# Following a minibinder for a DinB family protein, edit by edit

The target is a DinB family protein from Phycisphaerae, shown here as a sequence that may be only one of its domains.

Target sequence: MSILRDAILITWKRNRNYAERMVAPLSDAQMIVQPVARVMMNHPAWILSHLNVYAPIAAAMLSRRAFEDPIDHPFGQKSAPSGDARVYPPRATLLADYLRLHDEALRALETADDSVFAEANPIERWRGMHPRIGDMLVTLMVKHESMHLGQLSAWRRAMGMPRVEM

Starting minibinder, the first working design: DYLVDVFAELSGMSKEEVREAFENYEEVKGGDLDEVVEAIEEADDDDRPLVVSIYLDQMMDEF

A model of the two together, with the target as the first chain:
């Protein structure tokens, strides 16, 4: 078993639990609140919608399946949080989707052929910084998710909510 | 310019690094720097570092 797989698994599993505990107690109304006047914070509805773009991509890379470059996805790289609740599913649906997609990526990681990590990143524009699938998976499944969950934690603090332990 | 100076002073980044982050924010992420200027100008002095910190963090997002 690859040390790289094991290292990613530890963080991926811990972040799932962390995200669930941060979002589960929220009301639908809270999911889009901007708690700092005049500041467009990444709020929980956007954060989960955004993360839900990338978990399936990680799963596809691990499984050697084709996937669409997310560059123009409505919740991808160019997206911003919307104050319009109609843009997002209800909290329960959005969280259930996050947990399901996260679990699918977990299973893909557990069953992936070890050789996949050394293969070239299939998205050319990512390859300069992340030349191999293994490099990209560390980014998508460790760095990127952890950073956005940190933003979610900061949003909760701005809302006056208690810290959730990782 | 004004926004570059504010972000550089409060973040410790060079003006060049801030300018590159702003270009990335507008060109790649589709961000609106006019909204950022408005937020900075309307923030109370006590809140301004928080506003800068939040926007800087979001400008540094790669995906």
């Amino acid at each position: 078993m690859s040390i790289l797989r094991d290292a990613i698994l530890i963080t991926w599993k811990r972040n799932r639990n962390y995200a669930e505990r941060m979002v589960a107690p929220l009301s639908d109304a809270q999911m889009i609140v901007q708690p700092v006047a005049r500041v467009m914070m990444n709020h929980p509805a956007w954060i989960l919608s955004h993360l839900n773009v990338y978990a399936p991509i990680a799963a596809a890379m691990l499984s050697r399946r084709a996937f669409e470059d997310p560059i123009d996805h409505p919740f991808g790289q160019k997206s911003a949080p919307s104050g319009d609740a109609r843009v997002y599913p209800p909290r329960a649906t959005l969280l259930a989707d996050y947990l399901r997609l996260h679990d699918e990526a977990l299973r893909a990681l557990e069953t992936a052929d070890d050789s996949v990590f050394a293969e070239a990143n299939p998205i050319e524009r990512w390859r300069g910084m992340h030349p191999r699938i293994g490099d990209m998976l560390v980014t998508l499944m460790v760095k990127h998710e952890s950073m956005h969950l940190g933003q979610l934690s900061a949003w909760r603090r701005a809302m006056g909510m208690p810290r959730v332990e990782m | 310019d004004y926004l570059v100076d504010v972000f550089a002073e409060l973040s410790g980044m060079s003006k060049e690094e801030v300018r590159e982050a702003f270009e990335n924010y507008e060109e790649v992420k589709g961000g609106d720097l006019d909204e950022v200027v408005e937020a900075i100008e309307e923030a109370d002095d006590d809140d301004r570092p928080l506003v800068v910190s939040i926007y800087l963090d979001q400008m540094m997002d790669e995906f």

Every structure, contact and ranking below is computed; no experiment stands behind any of them.

Design 1. The first edit is p.Lys29Tyr, on the binder's second helix. In the working design, the Lys29 side chain hydrogen-bonds to the backbone of the target's Gln77. The edited design ranks lower, so Lys29 stays. The model does not settle on a position for Tyr29, and no contact can be credited to it. Tyrosine swaps a long, flexible, charged chain for a bulky ring, which may be a poorer match for this spot.

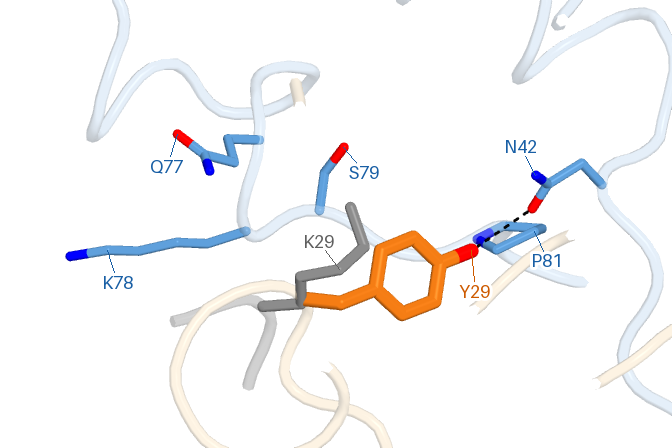
Close-up of p.Lys29Tyr, with the old side chain in gray, the new one in orange and target residues including Asn42, Gln77 and Lys78 in blue. These views use one predicted model apiece and draw its polar contacts as dashes; the text goes by what most predictions agree on, which may be fewer bonds.

Design 2. Next comes p.Ala39Gln, on the binder's third helix. Ala39 is a small residue that makes only slight contact with the target's Arg38. With glutamine there, the design is less likely to bind, by the model, and the working design is unchanged. The new side chain has no reliable predicted placement. Its extra size may be hard to accommodate so close to Arg38.

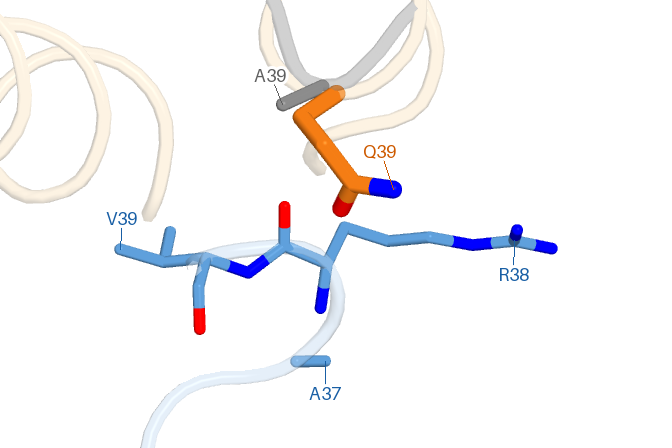
The p.Ala39Gln variant laid onto the earlier design's pose, near the target's Ala37, Arg38 and Val39.

Design 3. Two edits arrive together: p.Gln58Tyr/p.Glu62Asp. Gln58, on the fourth helix, hydrogen-bonds through its side chain to the backbone of the target's Met40 and Asn42, and packs against Met41 and Asn42. Glu62, in the tail loop, forms a salt bridge with the target's Lys143. The pair is predicted to diminish binding and is not kept. Neither new side chain is placed with confidence. Tyrosine lacks glutamine's amide, and aspartate is shorter than glutamate, so either change could be costly; this design cannot separate them.

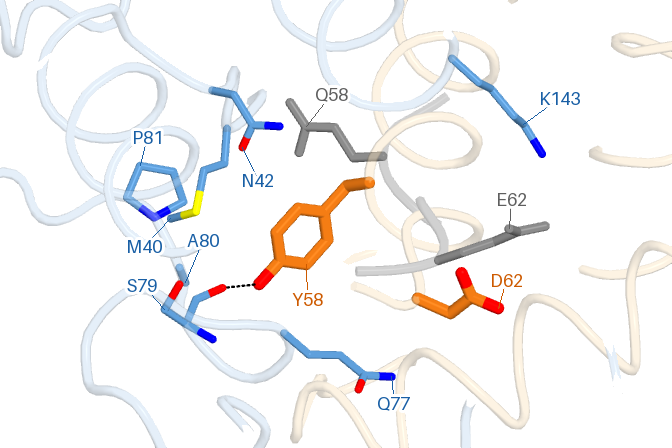
Close-up of p.Gln58Tyr/p.Glu62Asp, with target residues including Met40, Asn42, Gln77 and Lys143.

Design 4. Position 39 is tried again with p.Ala39His. The residue being replaced is still the small alanine lightly touching the target's Arg38. This design, too, ranks lower than the working design, and Ala39 remains. The model is unsure where the histidine goes. As with glutamine, a larger side chain may crowd this position.

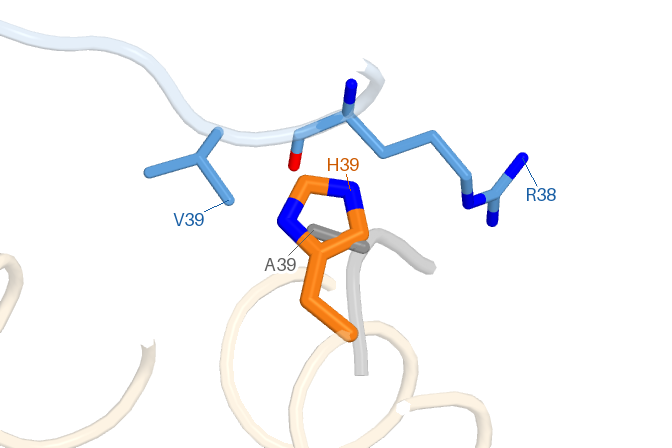
Close-up of p.Ala39His beside the target's Arg38 and Val39.

Design 5. The edit p.Glu62Ser tests the tail loop by itself. Glu62 is the residue whose negative charge pairs with the target's positive Lys143. Replacing it makes the design less likely to bind, by the model, so the glutamate is retained. Ser62 has no dependable modelled position. Being short and uncharged, serine cannot form that salt bridge, which probably accounts for at least part of the drop.

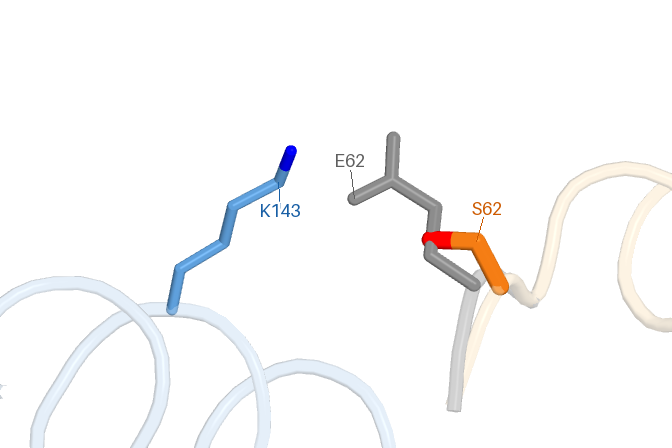
Close-up of p.Glu62Ser, with the target's Lys143.

Design 6. On the fourth helix, the edit is p.Asp57Ser. Asp57 hydrogen-bonds to the target's Gln151. The change is predicted to boost binding, and Ser57 is carried forward. Serine keeps a side-chain hydrogen bond to Gln151 and adds one from its own backbone. Nearby, the binder's Asp61 moves its hydrogen bond from Gln151 to the target's His148, while Leu50 no longer packs on Val36. Gln151 is neutral, so a small, uncharged polar partner may serve it better than a charged one.

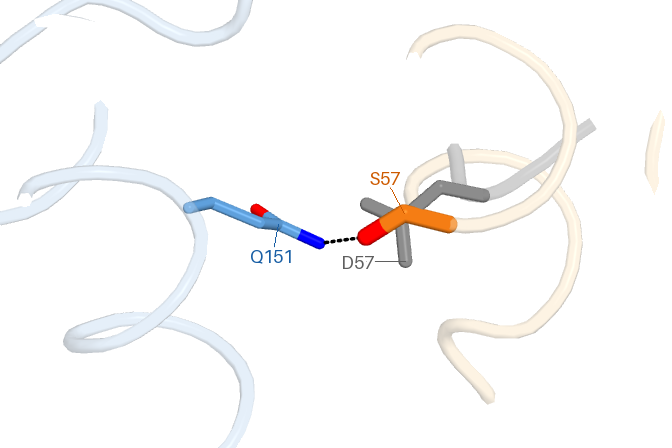
Close-up of p.Asp57Ser, with the target's Gln151.

Design 7. The edit p.Ile40Leu falls on the third helix, at a residue with no steady contact with the target. The new design ranks higher and becomes the working design. Leu40 has no steady target contact either, so the interface does not explain the gain. Isoleucine and leucine are both greasy and equal in size but differ in shape; a better fit within the binder itself is possible, though unproven.

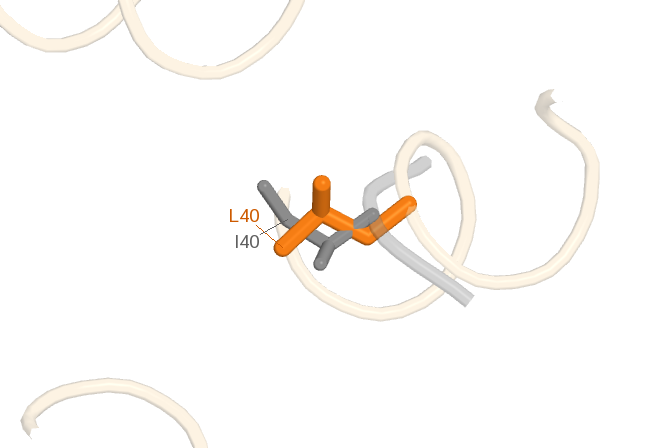
Close-up of p.Ile40Leu, where no target residue is near enough to be drawn.

Design 8. Here p.Tyr55Phe removes a single hydroxyl group from the fourth helix. Tyr55 packs on the target's Val39, and its side chain hydrogen-bonds to the backbone of Met40. Without that hydroxyl, binding is predicted to diminish, and Tyr55 stays. Phe55 still packs on Val39 but no longer bonds to Met40. The lost hydrogen bond is the likeliest reason, since the aromatic ring remains.

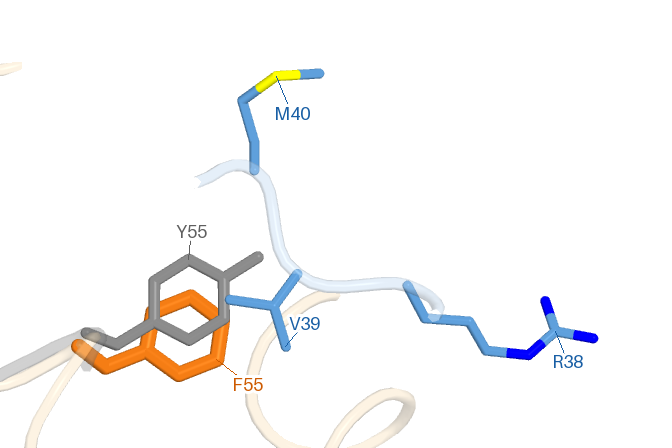
Close-up of p.Tyr55Phe, with the target's Arg38, Val39 and Met40.

Design 9. The next design carries p.Ala39Phe/p.Tyr55Trp. In the current working design, Ala39 packs on the target's Arg38, while Tyr55 holds Val39 and the Met40 backbone as before. The double edit ranks far lower and is dropped. Neither aromatic newcomer is confidently positioned. Both are bulkier than the residues they replace, so crowding is a reasonable guess, but the blame cannot be divided between them.

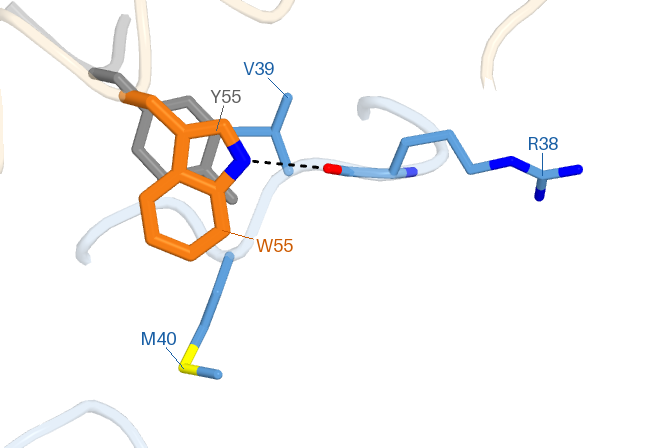
Close-up of p.Tyr55Trp, one of this design's two edits, with the target's Arg38, Val39 and Met40.

Design 10. Two more known positions change in p.Lys29Asn/p.Ala39Asp. Lys29 still reaches the backbone of the target's Gln77, and Ala39 still packs on Arg38. By the model, this design is far less likely to bind, and both original residues remain. No trustworthy pose emerges for either replacement. Asparagine is shorter than lysine and may not reach Gln77. Aspartate could in principle attract Arg38, but opposite charge evidently does not rescue the pair.

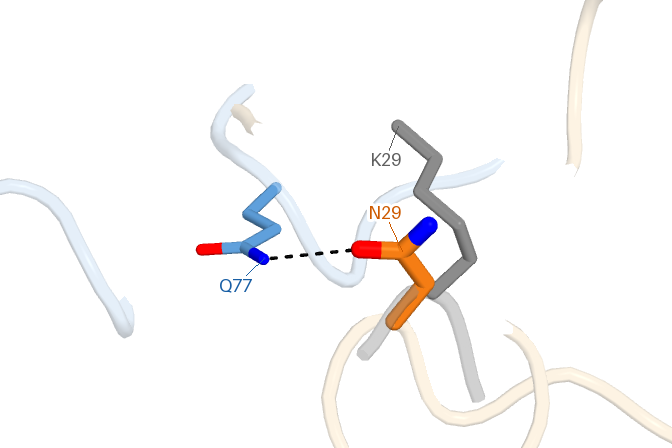
Close-up of p.Lys29Asn, one of this design's two edits, with the target's Gln77.

Design 11. The pair p.Ala21Ile/p.Phe63Leu joins a second-helix residue without steady target contact to the binder's last residue. Phe63 packs among the target's Tyr54, Trp126, Met136, Thr139 and His144, and its backbone hydrogen-bonds to His50. The pair ranks higher, and both edits are carried forward. Leu63 packs on the same residues, while its backbone now bonds to Tyr54 and to the backbone of Gln77. Asp61 also gains a hydrogen bond to His50. Leucine is smaller than phenylalanine yet still greasy, which seems to suit this pocket. Ile21 makes no steady target contact, and its share is unknown.

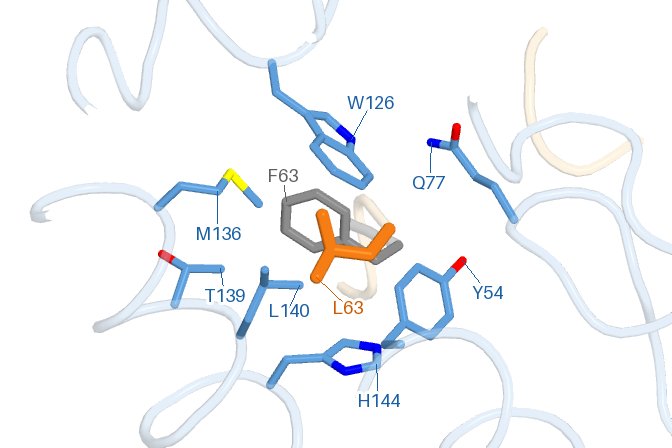
Close-up of p.Phe63Leu, one of this design's two edits, with target residues including Tyr54, Trp126, Met136 and His144.

Design 12. The fourth helix takes p.Gln58Glu/p.Met60Gln. Gln58 has its hydrogen bonds to the backbone of the target's Met40 and Asn42, plus packing on Met41 and Asn42; Met60 only grazes Met147. Together the edits are predicted to diminish binding greatly, and they go no further. Glu58 keeps only faint contact with Met40, Asn42 and Gln151, and Gln60 still just grazes Met147. Glu62 gains a hydrogen bond to His130 and a salt bridge with Lys143, yet the ranking falls. Glutamate is close to glutamine in size, so its negative charge is the likelier problem at 58, though the edit at 60 may contribute.

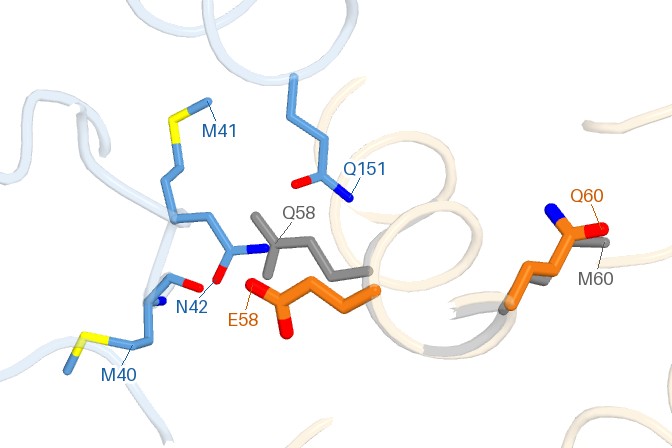
Close-up of p.Gln58Glu/p.Met60Gln, with the target's Met40, Met41, Asn42 and Gln151.

Design 13. Two polar residues become greasy ones in p.Asn24Phe/p.Glu38Ile, on the second and third helices. Neither Asn24 nor Glu38 has steady contact with the target. The result ranks far higher, and both edits enter the working design. Phe24 lightly brushes Gln77, while Ile38 has no steady target contact. Elsewhere, Ala39 packs on Arg38, and Glu62 bonds to His130 and pairs with Lys143; Leu63 loses its backbone bond to Tyr54 and its packing on Thr139. These shifts do not clearly explain so large a gain. Added greasy surface may steady the binder, but that is only a guess, and the two edits are not separated.

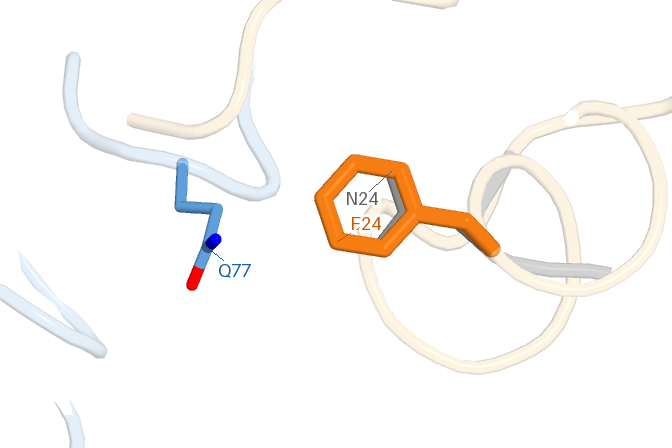
Close-up of p.Asn24Phe, one of this design's two edits, with the target's Gln77.

Design 14. The edit p.Glu42Ala trims a third-helix side chain that packs on the target's Arg38 and forms a salt bridge with it. The design ranks about level with the working design, which stays as it was. Ala42 still packs on Arg38, but the salt bridge is gone, as is Ala39's packing on the same residue. This charge pair therefore seems to add little to the prediction.

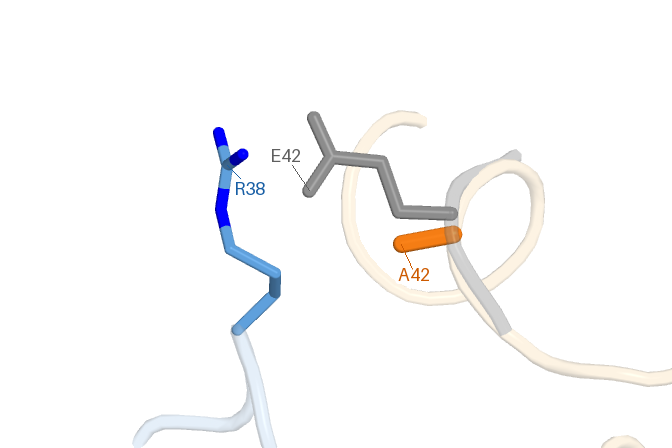
Close-up of p.Glu42Ala, with the target's Arg38.

Design 15. Now p.Gln58Arg/p.Leu63Ala alters two well-connected positions. Gln58 contacts Met40, Met41 and Asn42 as before; Leu63 packs on Tyr54, Trp126, Met136 and His144, with a backbone bond to His50. The design ranks far lower, and neither edit is kept. Arg58 still hydrogen-bonds to the Met40 backbone and to Asn42. Ala63 packs only on Tyr54 and His144, though its backbone bonds to Tyr54 and Arg125. Val28 and Ala39 also lose their packing on Gln77 and Arg38. Alanine is probably too small to fill the pocket, but arginine's part remains open.

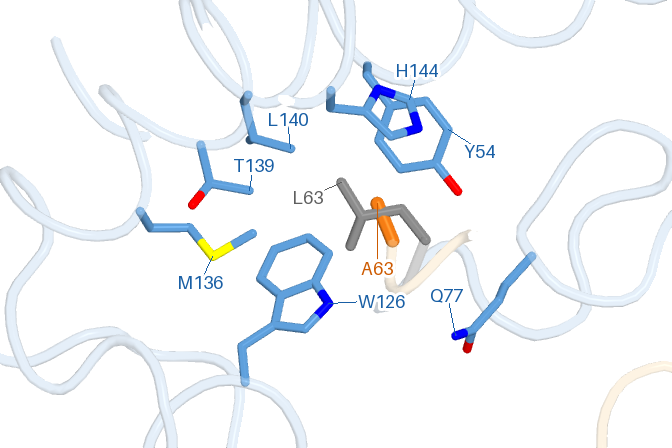
Close-up of p.Leu63Ala, one of this design's two edits, with target residues including Tyr54, Trp126, Met136 and His144.

Design 16. The edits are p.Glu42Met/p.Leu63Asp. Glu42 packs on and pairs with Arg38, and Leu63 sits in its pocket of Tyr54, Trp126, Met136 and His144. By the model, the new design is far less likely to bind, so the working design stands. Met42 still packs on Arg38. Asp63 hydrogen-bonds to His50 and His144 but no longer packs on Trp126 or Met136, and Glu62 loses its contacts with His130 and Lys143. A charged side chain is probably a poor match for the greasy part of this pocket, although the methionine's effect is not isolated.

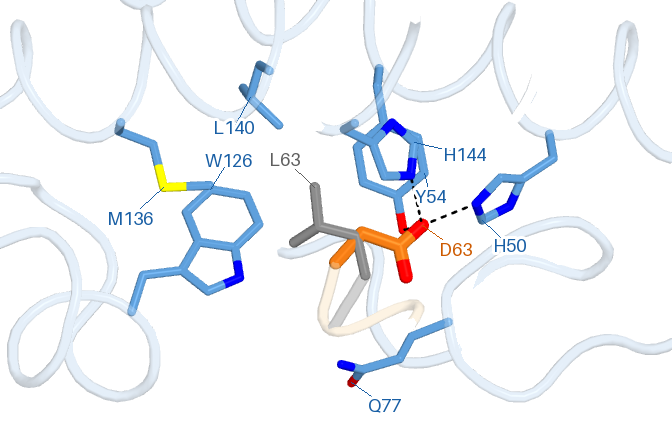
Close-up of p.Leu63Asp, one of this design's two edits, with target residues including His50, Tyr54, Trp126 and His144.

The highest-ranked design is therefore the one from design 13, predicted to bind far better than the start. It carries p.Ala21Ile/p.Asn24Phe/p.Glu38Ile/p.Ile40Leu/p.Asp57Ser/p.Phe63Leu.

Best-ranked binder sequence: DYLVDVFAELSGMSKEEVREIFEFYEEVKGGDLDEVVIALEEADDDDRPLVVSIYLSQMMDEL

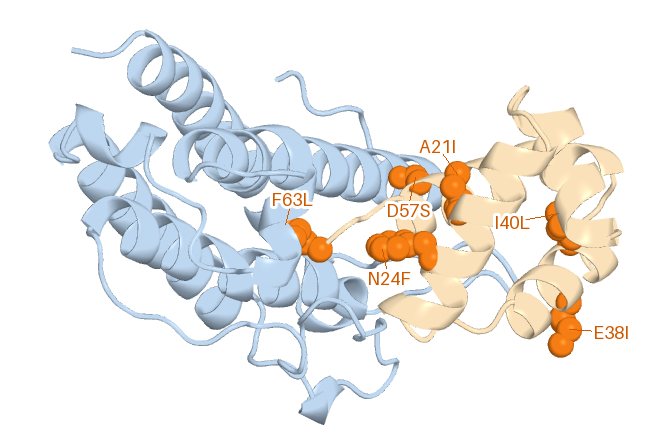
The whole complex, with the target in pale blue, the binder in pale orange and the side chains that differ from the start as orange spheres.

What does this target want from a binder? The predictions favor a greasy, mid-sized residue at binder position 63, in the pocket formed by Tyr54, Trp126, Met136 and His144. Leucine ranks well there, while the designs with alanine or aspartate fall far behind, each alongside another edit. Next to it, a glutamate at 62 suits Lys143; serine alone is worse, and aspartate fares no better in a pair.

On the fourth helix, Tyr55 is favored for both its ring and its hydroxyl, which serve Val39 and the Met40 backbone. Serine at 57 is a good small polar partner for Gln151. Glutamine at 58 is the safest choice beside Met40 and Asn42, though every alternative was tested with a second edit.

On the other helices, keep lysine at 29 for the Gln77 backbone and a small alanine at 39 near Arg38. Every larger residue tried at 39 ranks lower, two of them as single edits. Position 42 is more forgiving, since losing its salt bridge changes little.

Finally, look beyond direct contacts. Greasy residues at 21, 24, 38 and 40 accompany gains that the interface does not fully explain, and only the change at 40 was tested alone. What to avoid is clearer: bulk at 39, lost charge at 62, and a tiny or charged residue at 63.